# A Nanobody on the Helix of a Signaling Adaptor

A glycine, with no side chain to offer, sits beside a tyrosine on a helix of our target, a signal-transducing adaptor protein 1-like sequence from cartilaginous fish. Our binder is a nanobody. Every structure and binding effect here is predicted by computation, not measured.

Target: MTANRTKLRQIFKKREMITSLPLYYEGFLWKKGALDKSFQRYWSELRGCVIFFYSDEKDGMYTEKLNLQSLVPLDDNGRESRSVLFTLQLEQEEIQLKAESTETKIEWQGYIAVVSQV

Starting nanobody: QVQLVESGGGPVEAGGSLRLSCAASGRTFNIYFMAWFRQAPGKEREFLSVLNWRSGRTSIADSVKGRFTMSRDPAKITVYLQMNGLKPEDTAVYYCAAFRIVTRPGSGRVLIEYDWGQGTQVTVSS

Computed backbone of the complex, before any changes:
């Protein structure tokens, strides 16, 4: 019981620290990393220079994160205006993403570019 | 494409305030964001704030939250950075940037293009 309370307190502290970061943009993203076979949907929040991915269930803690300081420019960084798909290149990993719409894709790309300068 | 002119920098005593301005001119119709950055000697450029031109929404980096605020005058295509409670560690060259959404004819690809101002020096004495 005491160990469980300490762990829960640590989880709440970490959640409070993350949510105190400036929120630049949020929404659903479908993400497929290099080792994934399919896209998975996440509630996604861009805070500071990090995208936090939350599973479809609202559990208050991210399941994955993506540090945008690791982004590198892509040679083919042109993106089709009619597609919701876009790609982020990390040093050793390519992440494919789908936005909710072509309009929210532009918002995601814009805020990512601003905070990462890439 | 877009010309940006920062102004309002200069010397200021610790605890003081400054208001920086950045006026955009030229082909401003596709500006999507305007942002403030700074670069102190020997350091990498630091993001400070961003304004979404379409919504008017602003966001401030955690490092200056509570002290710096960003605003705009849409009639002049101008953004401001109000800096309060200045500290010697705020000494830097402050840059304005405009982020434009460009769609290439033919392919339809979307690109984010940047335009930068020349910078304005802020020096905070102790």
């Amino acid at each position: 019981m005491t160990a469980n309370r300490t762990k829960l307190r640590q989880i709440f502290k970490k959640r409070e620290m993350i949510t105190s970061l400036p929120l630049y943009y949020e929404g659903f993203l479908w993400k497929k990393g290099a080792l994934d076979k399919s896209f998975q949907r996440y509630w996604s929040e861009l805070r500071g220079c990090v995208i936090f991915f939350y599973s479809d269930e609202k559990d208050g803690m991210y399941t994955e994160k993506l540090n945008l300081q690791s982004l590198v420019p892509l040679d083919d960084n042109g993106r089709e205006s009619r597609s919701v798909l876009f790609t982020l290149q990390l040093e050793q990993e390519e992440i494919q993403l789908k936005a909710e719409s072509t309009e929210t894709k532009i918002e995601w790309q814009g805020y990512i570019a601003v905070v990462s300068q890439v | 494409q877009v010309q940006l002119v920062e102004s309002g920098g200069g010397p200021v005593e610790a605890g003081g305030s400054l208001r920086l301005s950045c006026a955009a001119s030229g082909r401003t119709f596709n500006i999507y964001f305007m942002a403030w950055f700074r670069q102190a000697p020997g350091k990498e450029r630091e993001f400070l704030s961003v304004l979404n031109w379409r919504s008017g929404r602003t966001s401030i980096a955690d490092s200056v939250k509570g002290r710096f605020t960003m605003s705009r005058d849409p009639a002049k295509i101008t953004v401001y950075l109000q800096m309060n409670g200045l500290k010697p560690e705020d000494t830097a060259v402050y840059y304005c940037a405009a982020f434009r959404i460009v769609t290439r004819p033919g392919s339809g690809r979307v690109l984010i293009e940047y335009d930068w101002g020349q910078g304005t020096q802020v020096t905070v004495s102790s």

Numbering is sequential along each chain, not by an antibody scheme. Substitutions are always in the binder, and each mutant is compared with the parent sequence, the best design so far.

## The helix face and its borders

Q: Which way would phenylalanine 33 to leucine, with alanine 35 to asparagine, move binding?

A: Downward, by prediction. In CDR1, Leu33 still covers target Gly110 and Tyr111, but Asn35 presses a polar amide against target Val114, which alanine only grazes. The binder's hydrogen bond from Asn52 to target Glu107 also goes.

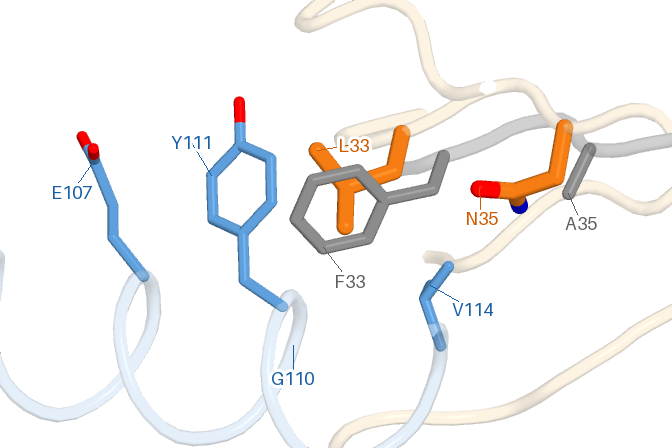
Leucine 33 and asparagine 35 near target Gly110, Tyr111 and Val114, with old side chains gray, new ones orange and the target blue. Throughout, dashed lines are the polar contacts of just the one model drawn; the discussion ignores those that don't recur across predictions.

Q: Do asparagine 52 to aspartate and glycine 108 to valine leave affinity intact?

A: No, predicted affinity drops. Asn52 in CDR2 hydrogen-bonds to target Glu107 and Tyr111, whereas aspartate sets a like charge beside that glutamate. In CDR3, Val108 trades glycine's hydrogen bonds with target Ser81 for contact with Glu80.

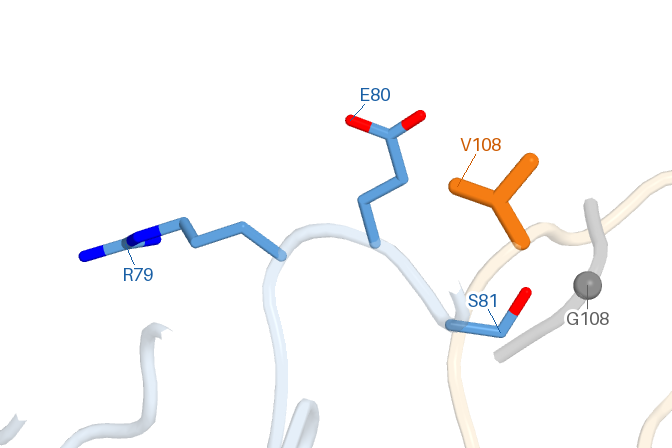
Glycine 108 to valine beside target Arg79, Glu80 and Ser81.

Q: Would arginine 57 to valine strengthen the grip?

A: Yes, it strengthens modelled binding, and this mutant becomes the parent sequence. Arginine in CDR2 hydrogen-bonds to the backbone of target Leu23, while valine makes no lasting contact, so the contacts do not explain the gain.

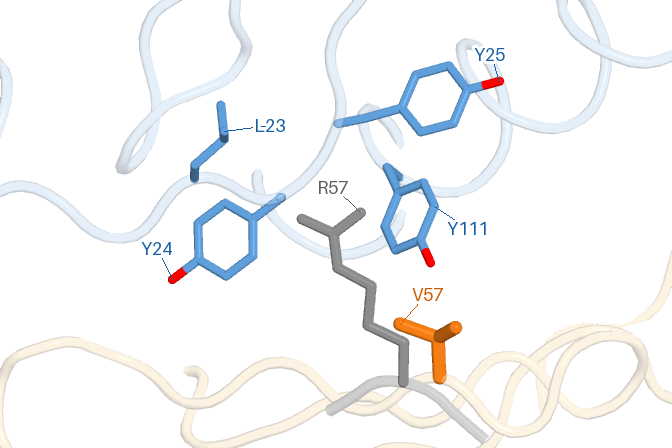
Arginine 57 to valine near target Leu23 and Tyr24.

Q: Where would valine 57 back to arginine, with isoleucine 101 to proline, take binding?

A: Downward, in the model. Arg57 regains its bond to target Leu23, but Pro101 in CDR3 only brushes target Ile106, where isoleucine packs. Undoing the previous gain could itself account for the drop.

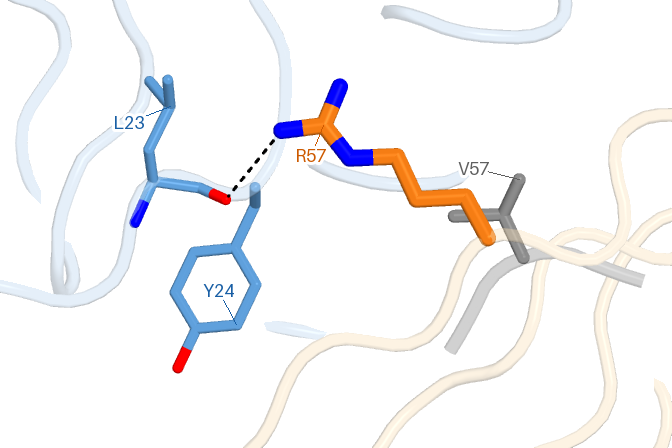
Valine 57 to arginine beside target Leu23 and Tyr24.

Q: Does affinity survive phenylalanine 99 to isoleucine and isoleucine 112 to valine?

A: Not fully; computed affinity falls. Phe99 spans target Ala113 and Val114, but isoleucine reaches only Val114, and Val112 no longer rests on target Gly110. Both smaller CDR3 side chains cover less of the helix.

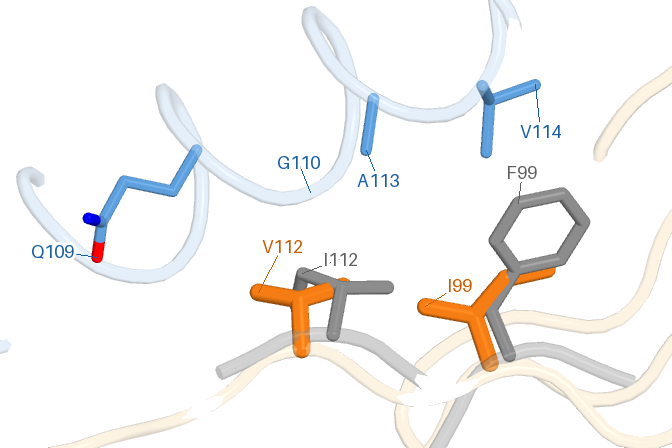
Isoleucine 99 and valine 112 near target Gly110, Ala113 and Val114.

Q: Would arginine 54 to phenylalanine and phenylalanine 99 to serine tighten the hold?

A: No, the predicted hold is far weaker, with no reliable placement on the target. Arg54 in CDR2 only skims target Glu103, so losing Phe99's greasy cover over the helix seems the likelier cause.

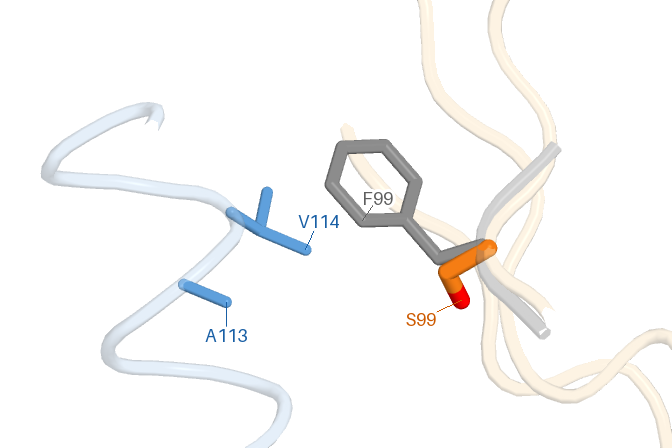
Phenylalanine 99 to serine, overlaid on the earlier pose, by target Ala113 and Val114.

Q: In what direction would phenylalanine 33 to threonine and arginine 109 to tyrosine move binding?

A: Steeply downward, by prediction, leaving no trustworthy complex. Threonine is probably too small to replace a ring lying across target Gly110, Tyr111 and Val114. Arg109 in CDR3, which contacts target Asp76, changes too, so the blame is uncertain.

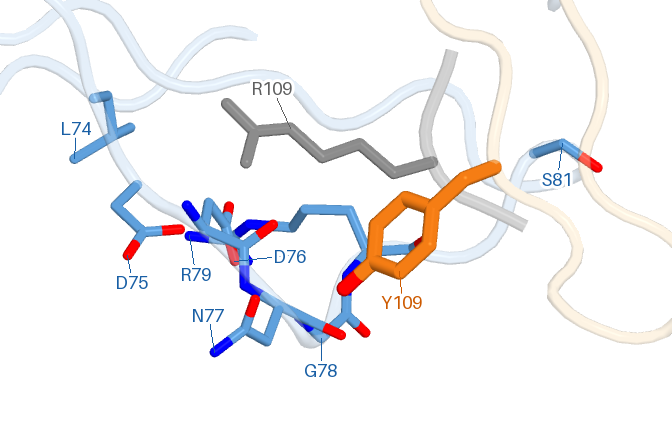
Arginine 109 to tyrosine, overlaid on the earlier pose, near target Asp76 and Arg79.

Q: Is affinity preserved by phenylalanine 33 to arginine and serine 107 to tyrosine?

A: No, modelled affinity plunges, and the binder's position becomes uncertain. Arginine would put a charge on the uncharged patch beneath Phe33. Tyrosine adds bulk in CDR3, where serine merely grazes target Ser81.

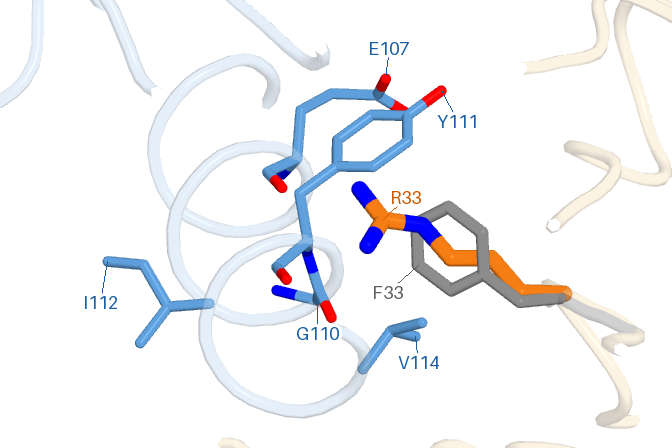
Phenylalanine 33 to arginine, overlaid on the earlier pose, by target Gly110, Tyr111 and Val114.

Q: Would asparagine 52 to leucine and serine 59 to isoleucine improve the grip?

A: No, the computed grip weakens greatly, and no convincing arrangement emerges. Leucine cannot supply asparagine's hydrogen bond to target Glu107, and isoleucine may crowd target Tyr24, against which Ser59 in CDR2 rests.

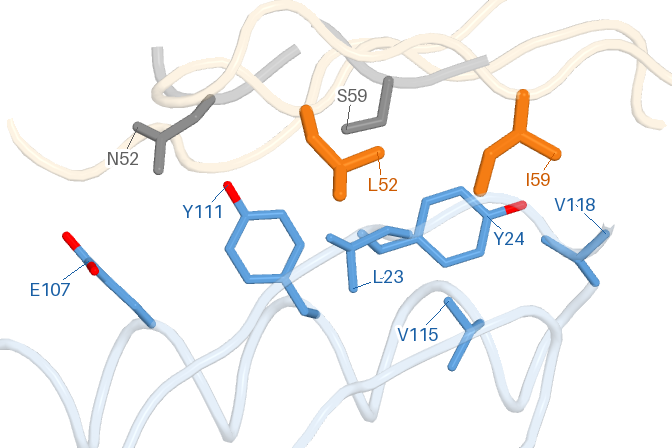
Leucine 52 and isoleucine 59 with target Tyr24, Glu107 and Tyr111.

## The helix end and the neighboring loop

Q: How would alanine 35 to glutamate and tyrosine 114 to tryptophan shift binding?

A: Far downward, in the prediction. Glu35 pushes a charge against target Val114. In CDR3, Trp114 loses tyrosine's contacts with target Ala113 and Val118, and the framework's Phe37 and Arg45 lose contacts with target Gln117.

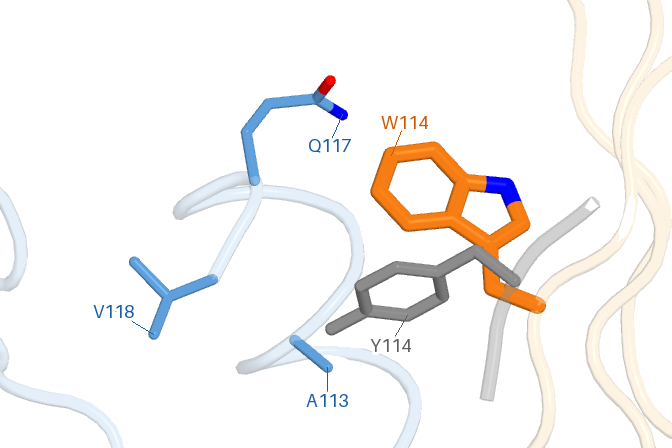
Tyrosine 114 to tryptophan near target Ala113, Gln117 and Val118.

Q: Do serine 59 to threonine and glycine 108 to leucine keep affinity whole?

A: No, expected affinity declines. Thr59 stays on target Tyr24, and Leu108 adds packing on target Ser81 and Arg82, plus a backbone hydrogen bond. Binder Arg45 loses a bond to target Gln117, but the contacts give no clear explanation.

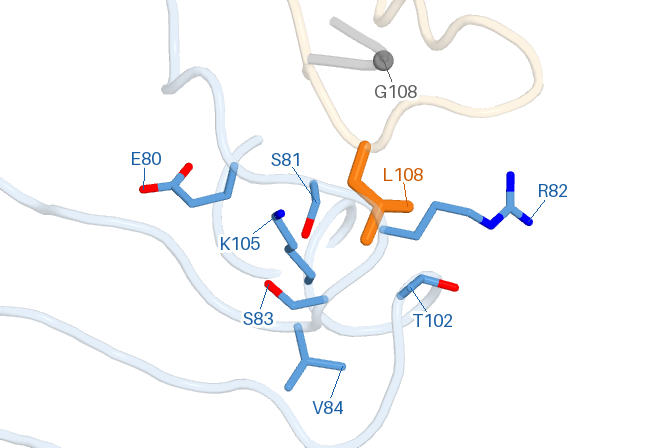
Glycine 108 to leucine by target Ser81 and Arg82, with the old binder overlaid on the new pose.

Q: Would phenylalanine 29 to serine and isoleucine 101 to valine strengthen binding?

A: Yes, predicted binding improves, and both substitutions enter the parent sequence. Position 29 in CDR1 has no lasting target contact either way, and Val101 still packs on target Ile106. Binder Tyr114 even loses its hydrogen bond to target Val118, so the gain is unexplained.

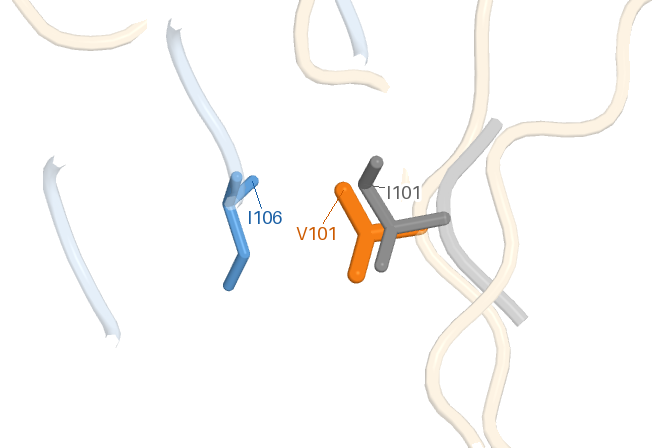
Isoleucine 101 to valine beside target Ile106.

Q: Which way would alanine 35 to leucine and serine 107 to aspartate send binding?

A: Sharply downward, by computation. Asp107, like serine, only brushes the target loop. Leu35 meets target Val114, but binder Val50 and Phe99 lose touch with it. Along with asparagine and glutamate here, this suggests that larger side chains crowd the spot.

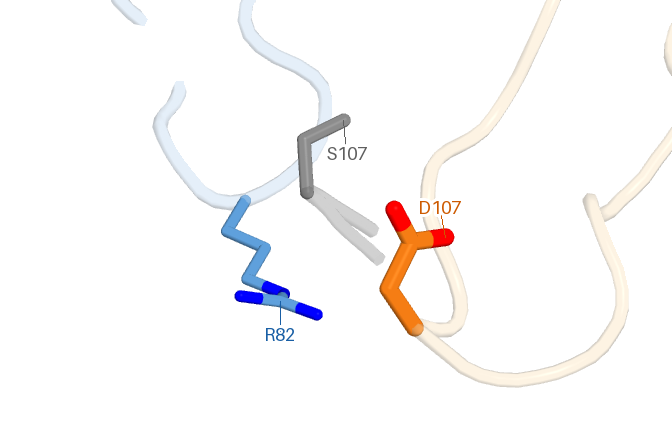
Serine 107 to aspartate near target Arg82, with the old binder overlaid on the new pose.

## Along the helix and into the loop

Q: Do tyrosine 32 to glutamate and phenylalanine 99 to tyrosine leave affinity intact?

A: No, predicted affinity falls steeply, without a dependable binding position. Tyr32 in CDR1 packs on target Ile106 and hydrogen-bonds to target Glu107, which glutamate would likely repel. Tyr99 would bring a hydroxyl to a nonpolar patch.

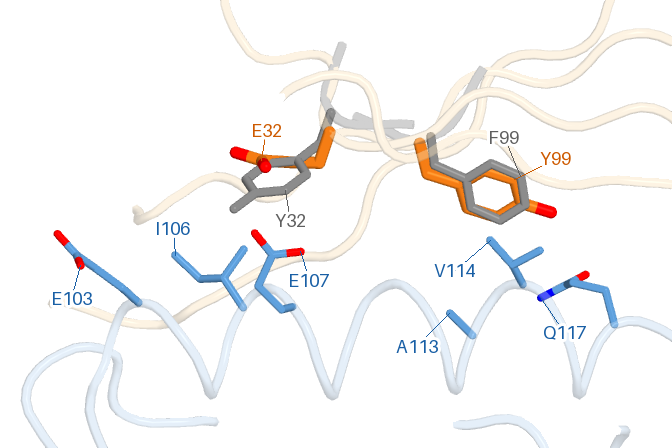
Glutamate 32 and tyrosine 99 with target Ile106, Glu107, Ala113 and Val114.

Q: Would phenylalanine 33 to tyrosine and leucine 111 to aspartate firm up the grip?

A: No, the modelled grip is much weaker. Tyr33 keeps the ring's packing and adds a hydrogen bond to target Glu107. But Asp111 in CDR3 places negative charge near target Asp76, where leucine has no steady contact, and binder Arg109 loses its salt bridge to target Glu80. Repulsion may outweigh the new bond.

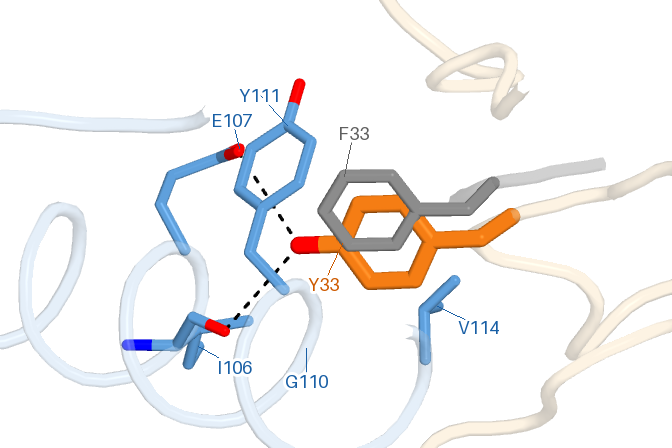
Phenylalanine 33 to tyrosine by target Glu107, Gly110 and Tyr111.

Q: Where would phenylalanine 99 to glutamate, alone, move binding?

A: Far downward, by prediction, with no credible placement. This mutant isolates position 99: target Ala113 and Val114 apparently need a broad nonpolar partner and offer nothing to offset a charge.

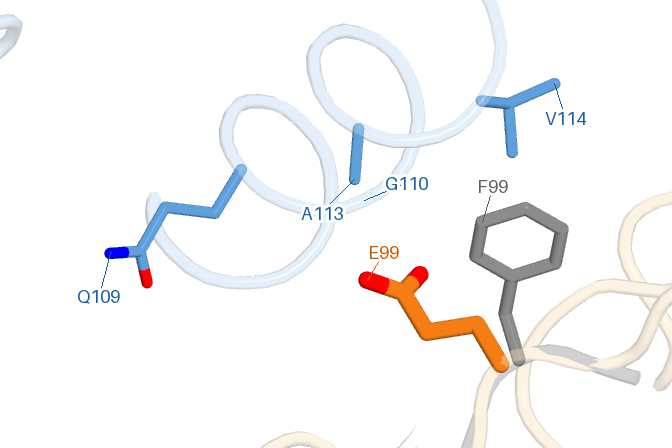
Phenylalanine 99 to glutamate, overlaid on the earlier pose, by target Ala113 and Val114.

Q: Do serine 107 to glutamine and arginine 109 to glutamate leave affinity unchanged?

A: No, computed affinity actually increases, and both join the parent sequence. Gln107 only grazes the loop, while Glu109 gives up arginine's salt bridges to target Asp76 and Glu80 and rests on target Ser81. The gain may come from new framework packing: Phe37, Arg45 and Phe47 against target Val114, Gln117 and Val115, respectively.

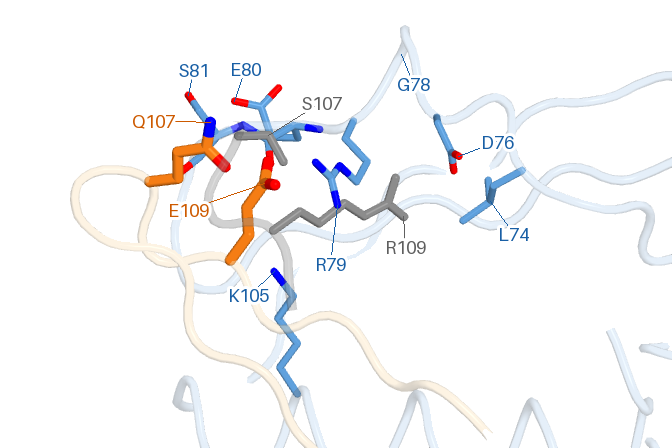
Glutamine 107 and glutamate 109 near target Asp76, Glu80 and Ser81.

Q: Would tyrosine 32 to leucine and valine 101 to glycine strengthen the hold?

A: No, the predicted hold weakens. Leu32 loses the hydrogen bond to target Glu107 and only skims target Ile106, while Gly101 loses contact altogether. Together they uncover that isoleucine.

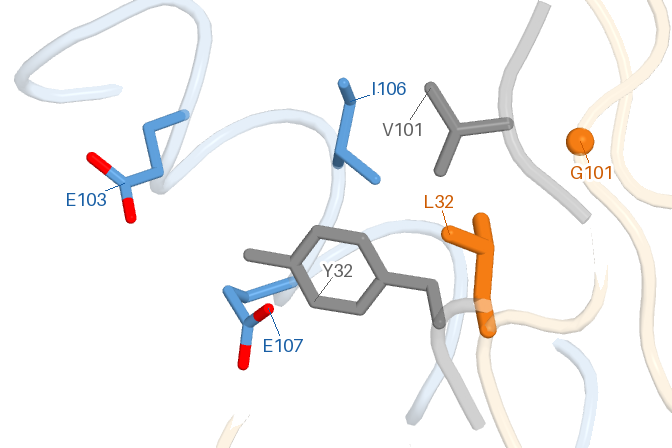
Leucine 32 and glycine 101 near target Ile106 and Glu107.

## The whole interface

The best design carries Ser29, Val57, Val101, Gln107 and Glu109. It is predicted to bind far better than the starting nanobody, with moderate confidence in the modelled interface.

Final nanobody: QVQLVESGGGPVEAGGSLRLSCAASGRTSNIYFMAWFRQAPGKEREFLSVLNWRSGVTSIADSVKGRFTMSRDPAKITVYLQMNGLKPEDTAVYYCAAFRVVTRPGQGEVLIEYDWGQGTQVTVSS

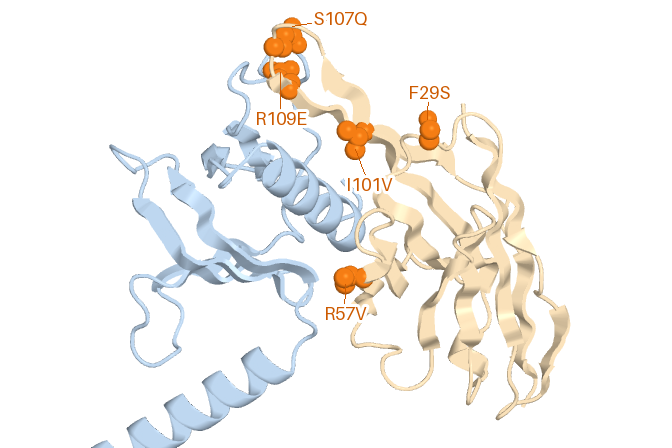
The final complex, with the target pale blue, the binder pale orange and side chains that differ from the start as orange spheres.

The predictions favor nonpolar cover along the target helix: binder Phe33 over Gly110 and Tyr111, Phe99 over Ala113 and Val114, and Val101 on Ile106. They favor neutral hydrogen-bond donors, binder Tyr32 and Asn52, for target Glu107. Binder Phe37, Arg45, Phe47 and Val50 enclose the helix end, with small Ala35 among them and Ser59 against target Tyr24. Most substitutions come in pairs, so these individual preferences are largely inferred.

The predictions disfavor charge at binder position 99, and probably also shrinking the rings at 32, 33 or 99, enlarging 35 or 108, and placing acids at 32, 52 or 111, near the target's own. Salt bridges from binder position 109 to the loop appear dispensable.